# Fitting a minibinder to the ribonuclease VapC

How does a small protein cover a greasy patch that has charges all around it? That is the problem posed by this site on the bacterial ribonuclease VapC, where leucine, valine and phenylalanine side chains lie close to acidic and basic ones. A binder has to bury the first group without stranding the second.

The target sequence: MPGRPRALISPVLLDASVIVALFHQRDAYHAMCVRALEELDRPLVTCEPVIMESCHLLKRSVGAVDAVVANIESGSFEMPWRLVDAASAVRALMEKYRDIPASLADACLIQMADELDTGDILTLDSDFRSYRWRRHNPFHLLIDRV

The starting minibinder, 64 residues long: VRRAPIRIDGIDFEVVVDDDEPTIYDVYMPTPRYRILFVVVLDPDDVDDDDEFVQAVRLLLGLR

Modelled complex:
Amino acid sequence: MPGRPRALISPVLLDASVIVALFHQRDAYHAMCVRALEELDRPLVTCEPVIMESCHLLKRSVGAVDAVVANIESGSFEMPWRLVDAASAVRALMEKYRDIPASLADACLIQMADELDTGDILTLDSDFRSYRWRRHNPFHLLIDRV
Amino acid sequence: VRRAPIRIDGIDFEVVVDDDEPTIYDVYMPTPRYRILFVVVLDPDDVDDDDEFVQAVRLLLGLR
Repeated sequence: MPGRPRALISPVLLDASVIVALFHQRDAYHAMCVRALEELDRPLVTCEPVIMESCHLLKRSVGAVDAVVANIESGSFEMPWRLVDAASAVRALMEKYRDIPASLADACLIQMADELDTGDILTLDSDFRSYRWRRHNPFHLLIDRV
Repeated sequence: VRRAPIRIDGIDFEVVVDDDEPTIYDVYMPTPRYRILFVVVLDPDDVDDDDEFVQAVRLLLGLR
């Protein structure tokens, strides 16, 4: 399929590690994550398991949980995907990656990659270098932790 | 209550603070596609004027 680029407005998957770094202002990776968002001209997509994990980790940061939810309310963090529609595939992914292990949030993001046809992800979690989408495709991590 | 926008790297960030909770600031970062809300906690006793405020927010957002 020569000449078919990645979609001009393909979405970027948003993982909990980046959400936490964005809203925990003293996080070591906060600045790096802010800069990645500042330049981004693509939809940011995530899911409720990621949001729950993020909010749990942010519960002691003043105003952070409210900010996460406000960004969902405004549409800055899009949530176009529902676990209930993909539960069987998510279970299979958690079994496939049980040795890592993949969390529920990880498995949902992998399944979203398949369904939204994107391997581009904002994550600080190096496990995404081991995961594959659509069986064989490596993820493209937009943030390099080096 | 809305403060004047603060300018960081050529971009105007909108700042909103509640008069009843003056240490908590809603800072809106425009991006090409969205406006991302950050909550910045800043002790007003640590800043003396608007220039120090802008610098404090810049540092807390990691944009220096």

All structures and binding outcomes here come from prediction, not measurement. Each step makes substitutions in the template, meaning the best design so far, and is judged against it.

## Step 1: F38→E + L60→H

Together, F38→E + L60→H appear to strongly disfavor binding. In the template, F38 on the binder's fourth strand rests against the target's L22, F23 and V34, while the helix residue L60 makes a backbone hydrogen bond to target H30. The variant has no reliable placement on the target. Burying a carboxylate in that hydrophobic patch is a plausible cause, though this step cannot separate the substitutions.

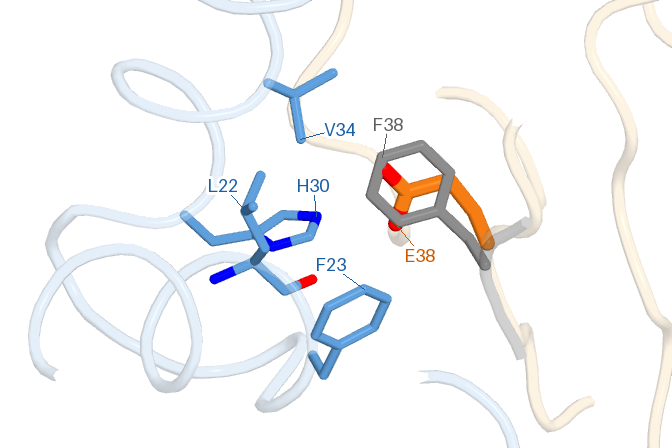
F38→E laid onto the earlier design's pose, with the old side chain in gray, the new one in orange and target L22, F23, H30 and V34 in blue. The close-ups each come from a single predicted structure, whose polar contacts are dashed; the text goes by what most predictions agree on, which may be fewer bonds.

## Step 2: R33→F

Compared with the template, R33→F is predicted to preserve affinity. The binder's loop arginine lies against target D41, R42 and P43. Phenylalanine keeps these neighbors and adds target I9 and R6, with a backbone hydrogen bond to the latter. Meanwhile binder Y34 loses target G75 and E78, and binder F38 loses target L22. Gains and losses may cancel, and the positive charge seems dispensable. The template stays.

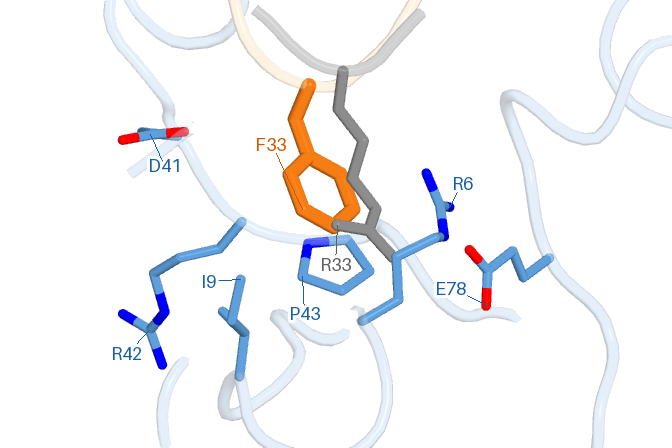
R33→F with target R6, I9, D41, R42, P43 and E78.

## Step 3: D26→R + V39→G

D26→R + V39→G in the binder are expected to leave affinity about the same. Position 26, on the third strand, makes no lasting target contact with either side chain. Glycine gives up valine's contacts with target G63 and A67, and binder V41 and L60 lose hold of target V62 and H30. These losses do not explain the unchanged result, and the pair is set aside.

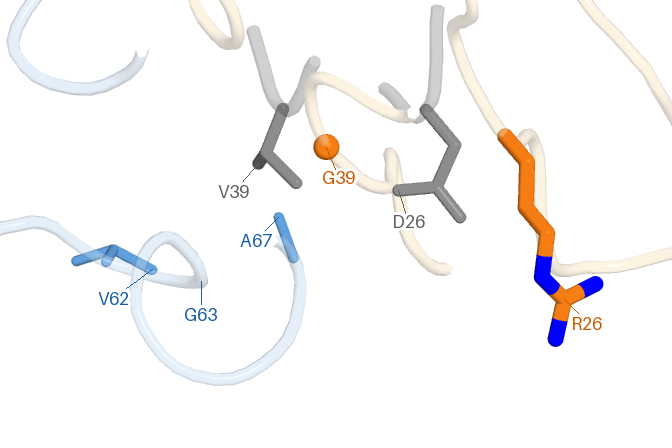
V39→G and D26→R with target V62, G63 and A67.

## Step 4: V41→I

Taken on its own, V41→I appears to be binding-neutral. Both side chains sit on the fourth strand against target V62, and the extra carbon finds no new partner. The template keeps valine.

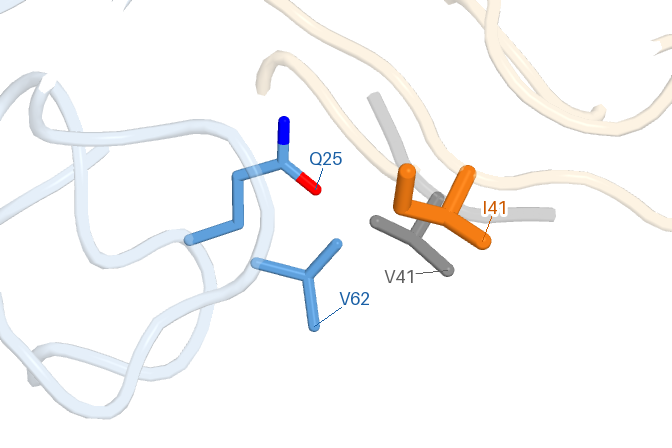
V41→I with target Q25 and V62.

## Step 5: R64→A

R64→A is predicted to preserve affinity. The binder's last residue only grazes target R35, whether it is arginine or alanine, so there is probably little to gain or lose. The template is unchanged.

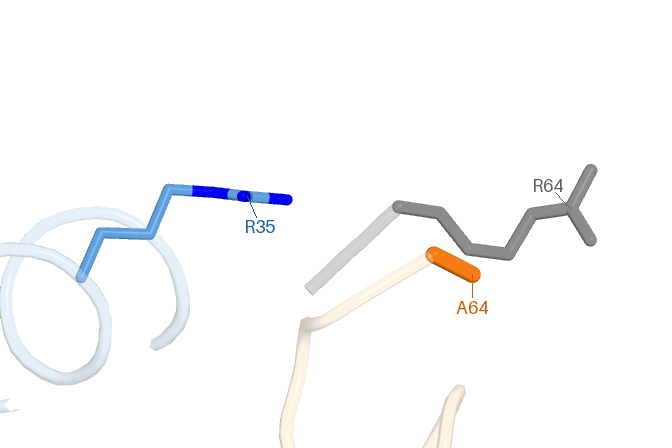
R64→A with target R35.

## Step 6: Y34→G

Y34→G is expected to leave affinity essentially intact. The loop tyrosine covers target P43, G75 and S76 and hydrogen-bonds to target E78. Glycine keeps none of this, and binder L60 also loses its bond to target H30. The contacts do not show why so little changes. Tyrosine stays in the template.

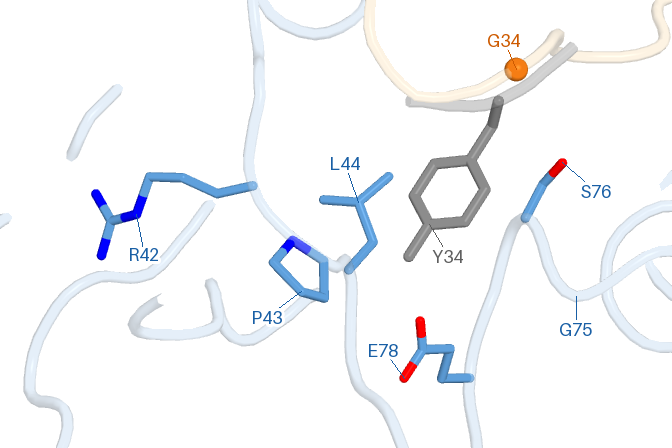
Y34→G with target P43, G75, S76 and E78.

## Step 7: D26→R + V41→I

In combination, D26→R + V41→I appear to favor binding. Where the aspartate had no partner, binder R26 forms a salt bridge with target D66. Binder I41 stays against target V62 and gains a backbone hydrogen bond to target Q25, although binder F38 loses target F23.

Placing a positive charge near a target acid makes chemical sense. Still, neither V41→I alone nor D26→R alongside V39→G brought a predicted gain, so the credit belongs to the pair. This design becomes the template.

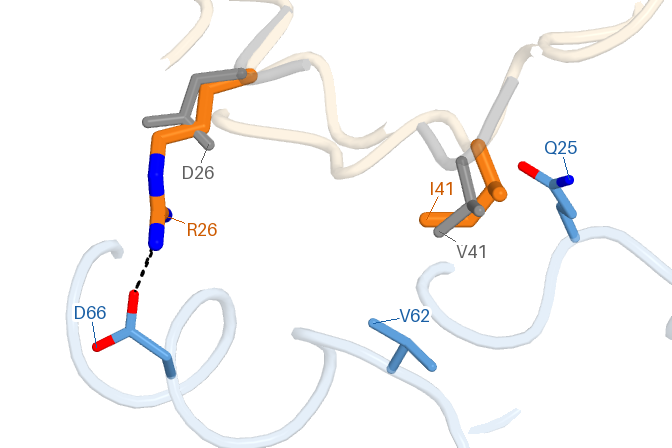
D26→R and V41→I with target Q25, V62 and D66.

## Step 8: R33→D + I41→L

R33→D + I41→L are predicted to reduce affinity sharply. In the template, R33 leans on target R42 and P43, and I41 engages target Q25 and V62. The variant cannot be positioned with confidence. Aspartate may be repelled by the nearby target D41, and leucine may suit the strand less than β-branched isoleucine, but their effects are entangled. Neither is kept.

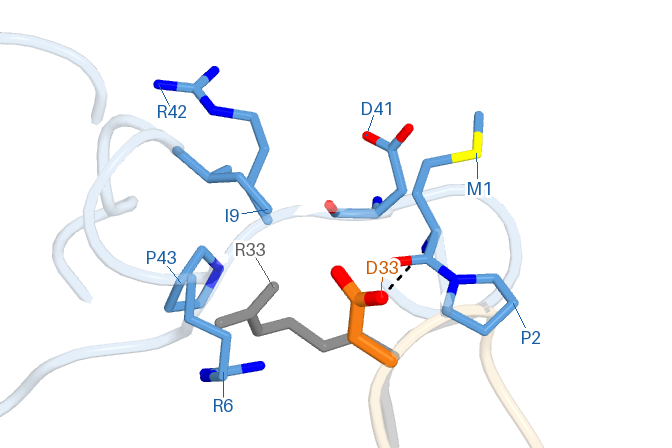
R33→D with target R6, I9, D41, R42 and P43.

## Step 9: P32→A

P32→A in the binder is expected to lower affinity. The loop proline nestles against target E39, L40 and D41, whereas alanine reaches only D41. Binder M29 loses target L37 and binder I41 loses its bond to target Q25, although binder V39 takes up a bond to Q25 and binder F38 regains target F23. Proline's ring probably both fills space and shapes the loop, and it stays.

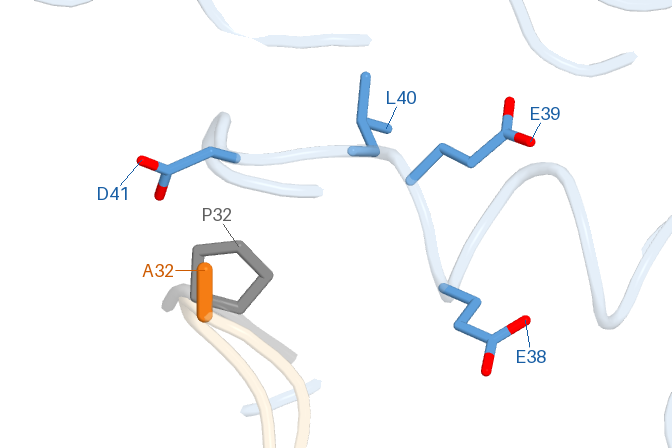
P32→A with target E38, E39, L40 and D41.

## Step 10: I36→W + L60→H

Together, I36→W + L60→H appear to disfavor binding. On the fourth strand, isoleucine touches target L37, and tryptophan extends that to target L44, S76 and F77. Binder H60 keeps the backbone bond to target H30 and adds target Q25. Yet binder P32 loses target E39 and L40, so the new contacts may come at the cost of the loop's fit. The pair is dropped.

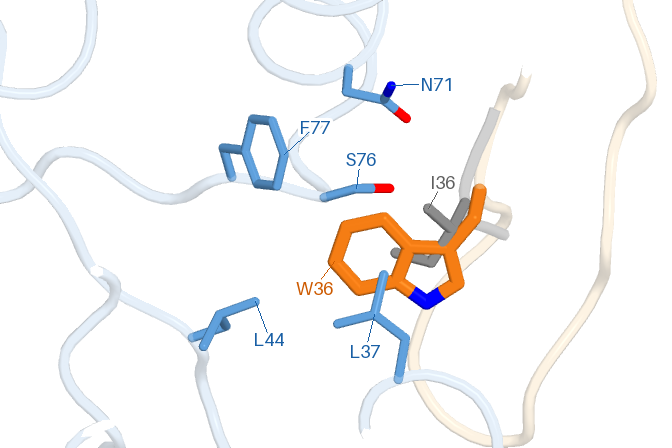
I36→W with target L37, L44, S76 and F77.

## Step 11: P32→I

P32→I is predicted to reduce affinity relative to the template. Isoleucine retains target E39 and D41 but misses target L40, and binder M29 again loses target L37. A larger hydrophobic side chain does not replace proline, which suggests that the ring's geometry matters. Proline remains.

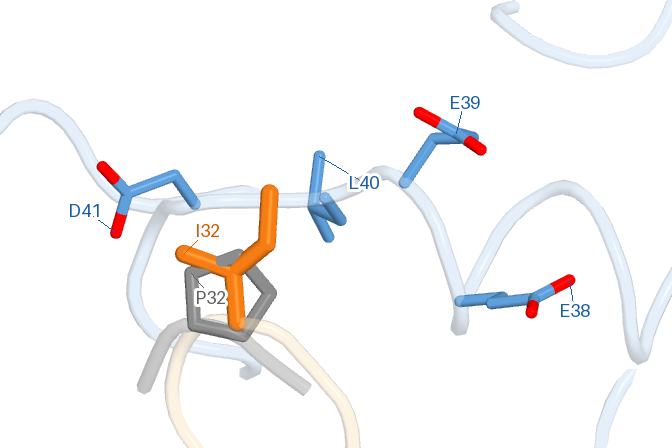
P32→I with target E38, E39, L40 and D41.

## Step 12: P32→A + F38→E

P32→A + F38→E are expected to lower affinity greatly. The pair removes both the proline beside target E39, L40 and D41 and the aromatic ring against target L22 and V34, and no dependable complex emerges. The predicted loss exceeds that of P32→A alone, which casts suspicion on the glutamate. Both are discarded.

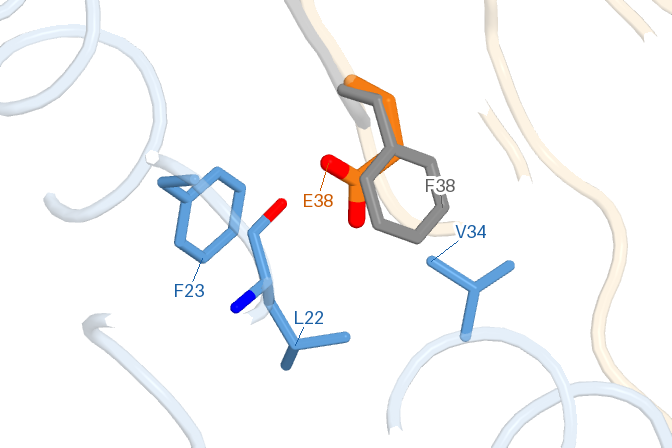
F38→E laid onto the earlier design's pose, with target L22, F23 and V34.

## Step 13: I36→W

By itself, I36→W appears to disfavor binding. The template's isoleucine sits against target L37, but the tryptophan variant's placement is uncertain, so the extra contacts of step 10 cannot be confirmed. Both results fit the idea that an indole is too bulky here. Isoleucine stays.

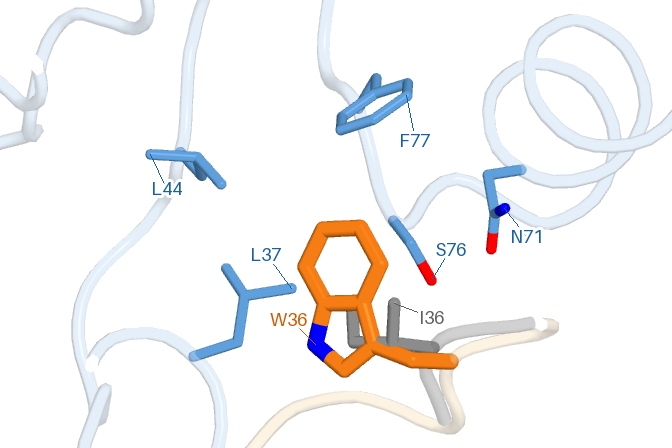
I36→W with target L37, L44, S76 and F77.

## Step 14: F38→E

F38→E alone is predicted to reduce affinity drastically. Phenylalanine covers target L22 and V34, and with glutamate there is no trustworthy bound arrangement. A carboxylate would have to shed water here with little in return. This substitution could by itself account for steps 1 and 12, and it is not kept.

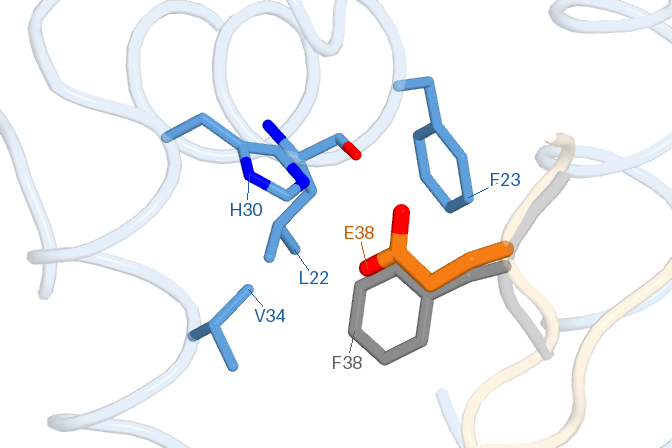
F38→E with target L22, F23, H30 and V34.

## Step 15: L37→N

L37→N in the binder is expected to lower affinity. The strand's backbone hydrogen bond to target N71 survives, but leucine's contact with target A67 does not. Binder P32 also loses target E39, and binder Y34 its bond to the backbone of target L44. A polar amide is probably a poor partner for alanine's methyl group, and leucine stays.

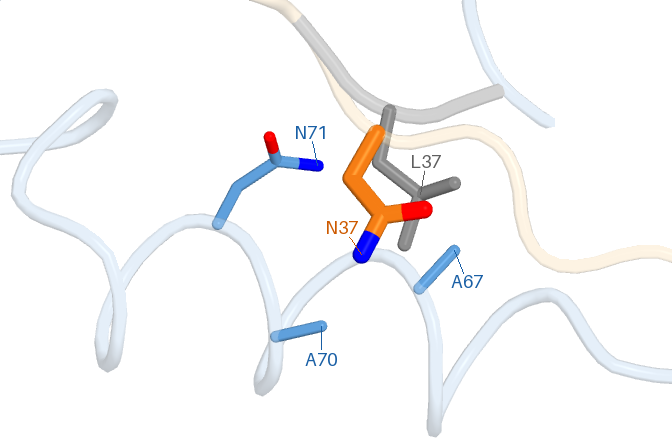
L37→N with target A67, A70 and N71.

## Step 16: P32→F + Y34→M

As a pair, P32→F + Y34→M appear to disfavor binding. In the template, proline meets target E39, L40 and D41, while tyrosine spans target P43, L44, G75 and S76 and hydrogen-bonds to L44 and E78. The variant's position on the target is unresolved. Losing proline may be enough, given the other substitutions at 32, but methionine's share is unknown. The template stands.

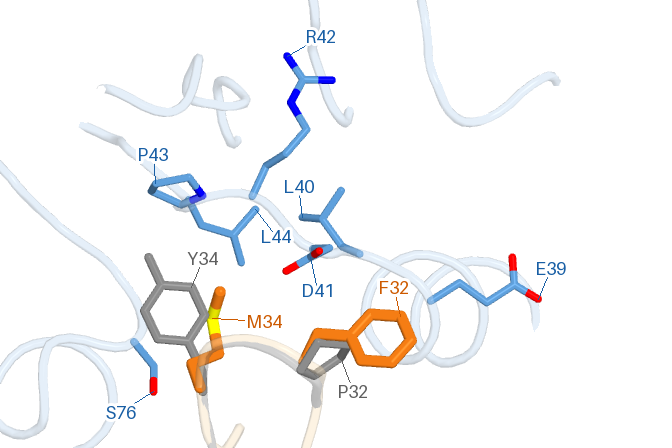
P32→F and Y34→M with target E39, L40, D41, P43, L44 and S76.

## Step 17: R26→N + Y34→M

R26→N + Y34→M are predicted to reduce affinity. Neutral asparagine gives up the salt bridge to target D66. Methionine lacks tyrosine's hydroxyl and ring, and keeps only target S76. Binder I41 also loses its bond to target Q25. Since glycine was tolerated at 34 in the starting design, the lost arginine may matter more, but neither change is isolated. Neither is carried forward.

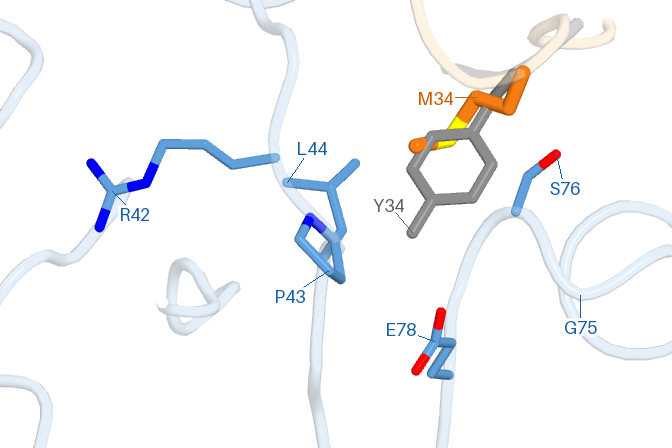
Y34→M with target P43, L44, G75, S76 and E78.

## Step 18: R33→E

R33→E is expected to lower affinity severely. Arginine lies along target R42 and P43, whereas the glutamate variant finds no convincing fit. Phenylalanine was tolerated here and both designs with an acid fare badly, so the likely problem is negative charge, perhaps because of target D41. Arginine is retained.

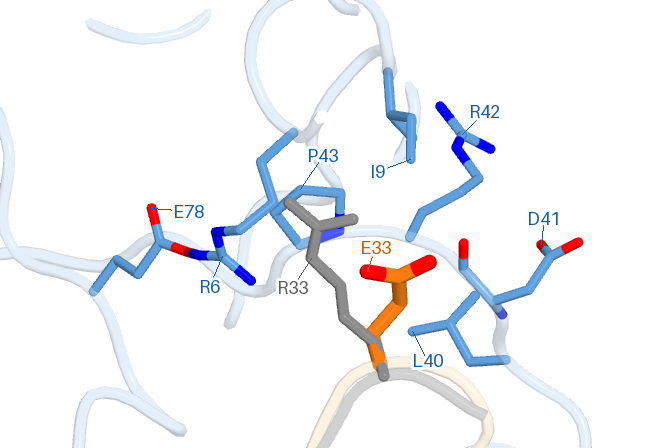
R33→E with target D41, R42, P43 and E78.

## Step 19: V47→R

Taken on its own, V47→R appears to strongly favor binding. Neither side chain at this loop position holds a contact with the target, so the visible changes are elsewhere. Binder D9, previously close to the like-charged target E38, now forms a salt bridge with target R35. Binder I11 gains target E38, and binder L60 trades its bond to target H30 for contact with target V34.

Arginine may steady an aspartate-rich binder loop or ease repulsion from the target's acids, but the contacts do not establish how it acts. The substitution is kept.

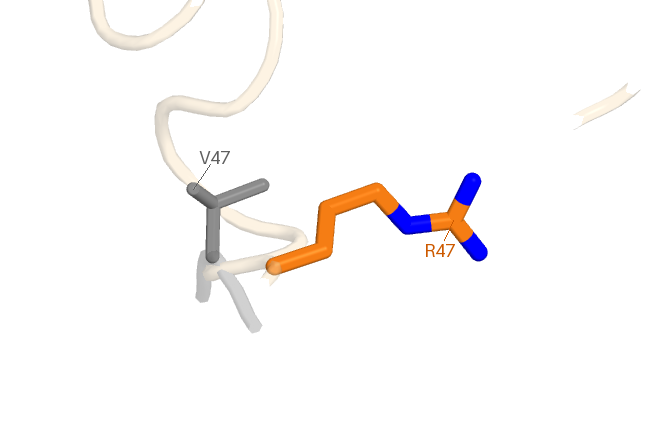
V47→R, with no target residue near enough to be drawn.

## The final design

The best design overall carries D26→R + V41→I + V47→R. It is predicted to bind far better than the starting design, with a confidently modelled interface.

Its sequence: VRRAPIRIDGIDFEVVVDDDEPTIYRVYMPTPRYRILFVVILDPDDRDDDDEFVQAVRLLLGLR

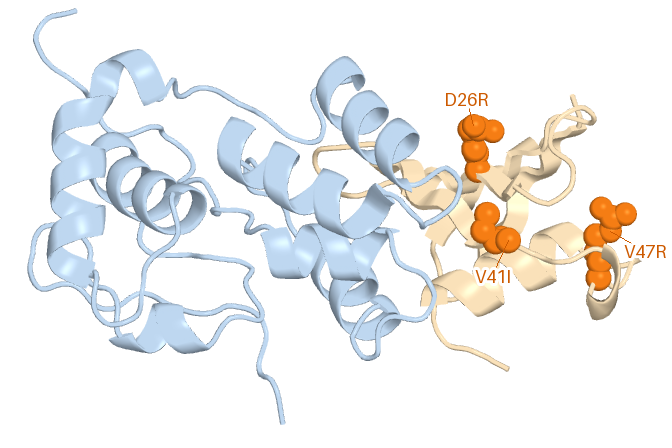
The final complex, with the target in pale blue, the binder in pale orange and the side chains that differ from the start as orange spheres.

## What this target wants from a binder

The predictions favor a hydrophobic fourth strand: F38 against target L22 and V34, a compact I36 against target L37, and the binder's own L37 against target A67. Backbone hydrogen bonds from binder R35, L37 and I41 to target S76, N71 and Q25 secure that strand. Binder I24 and I41 cover target V62, while binder M29 and L60 close in on target V34.

In the preceding loop, they favor proline at 32 and accept arginine or phenylalanine at 33. Binder Y34 makes extensive contacts, but its necessity is unproven, and position 64 seems to matter little.

Around the edge, they favor arginine at 47, away from the interface, and arginine at 26 together with I41. The bridge from binder R26 to target D66 is not among the final model's contacts, whereas the one from binder D9 to target R35 is.

Above all, the predictions argue against acids at binder positions 33 and 38. They also disfavor tryptophan at 36, asparagine at 37 and every replacement tried for the proline at 32.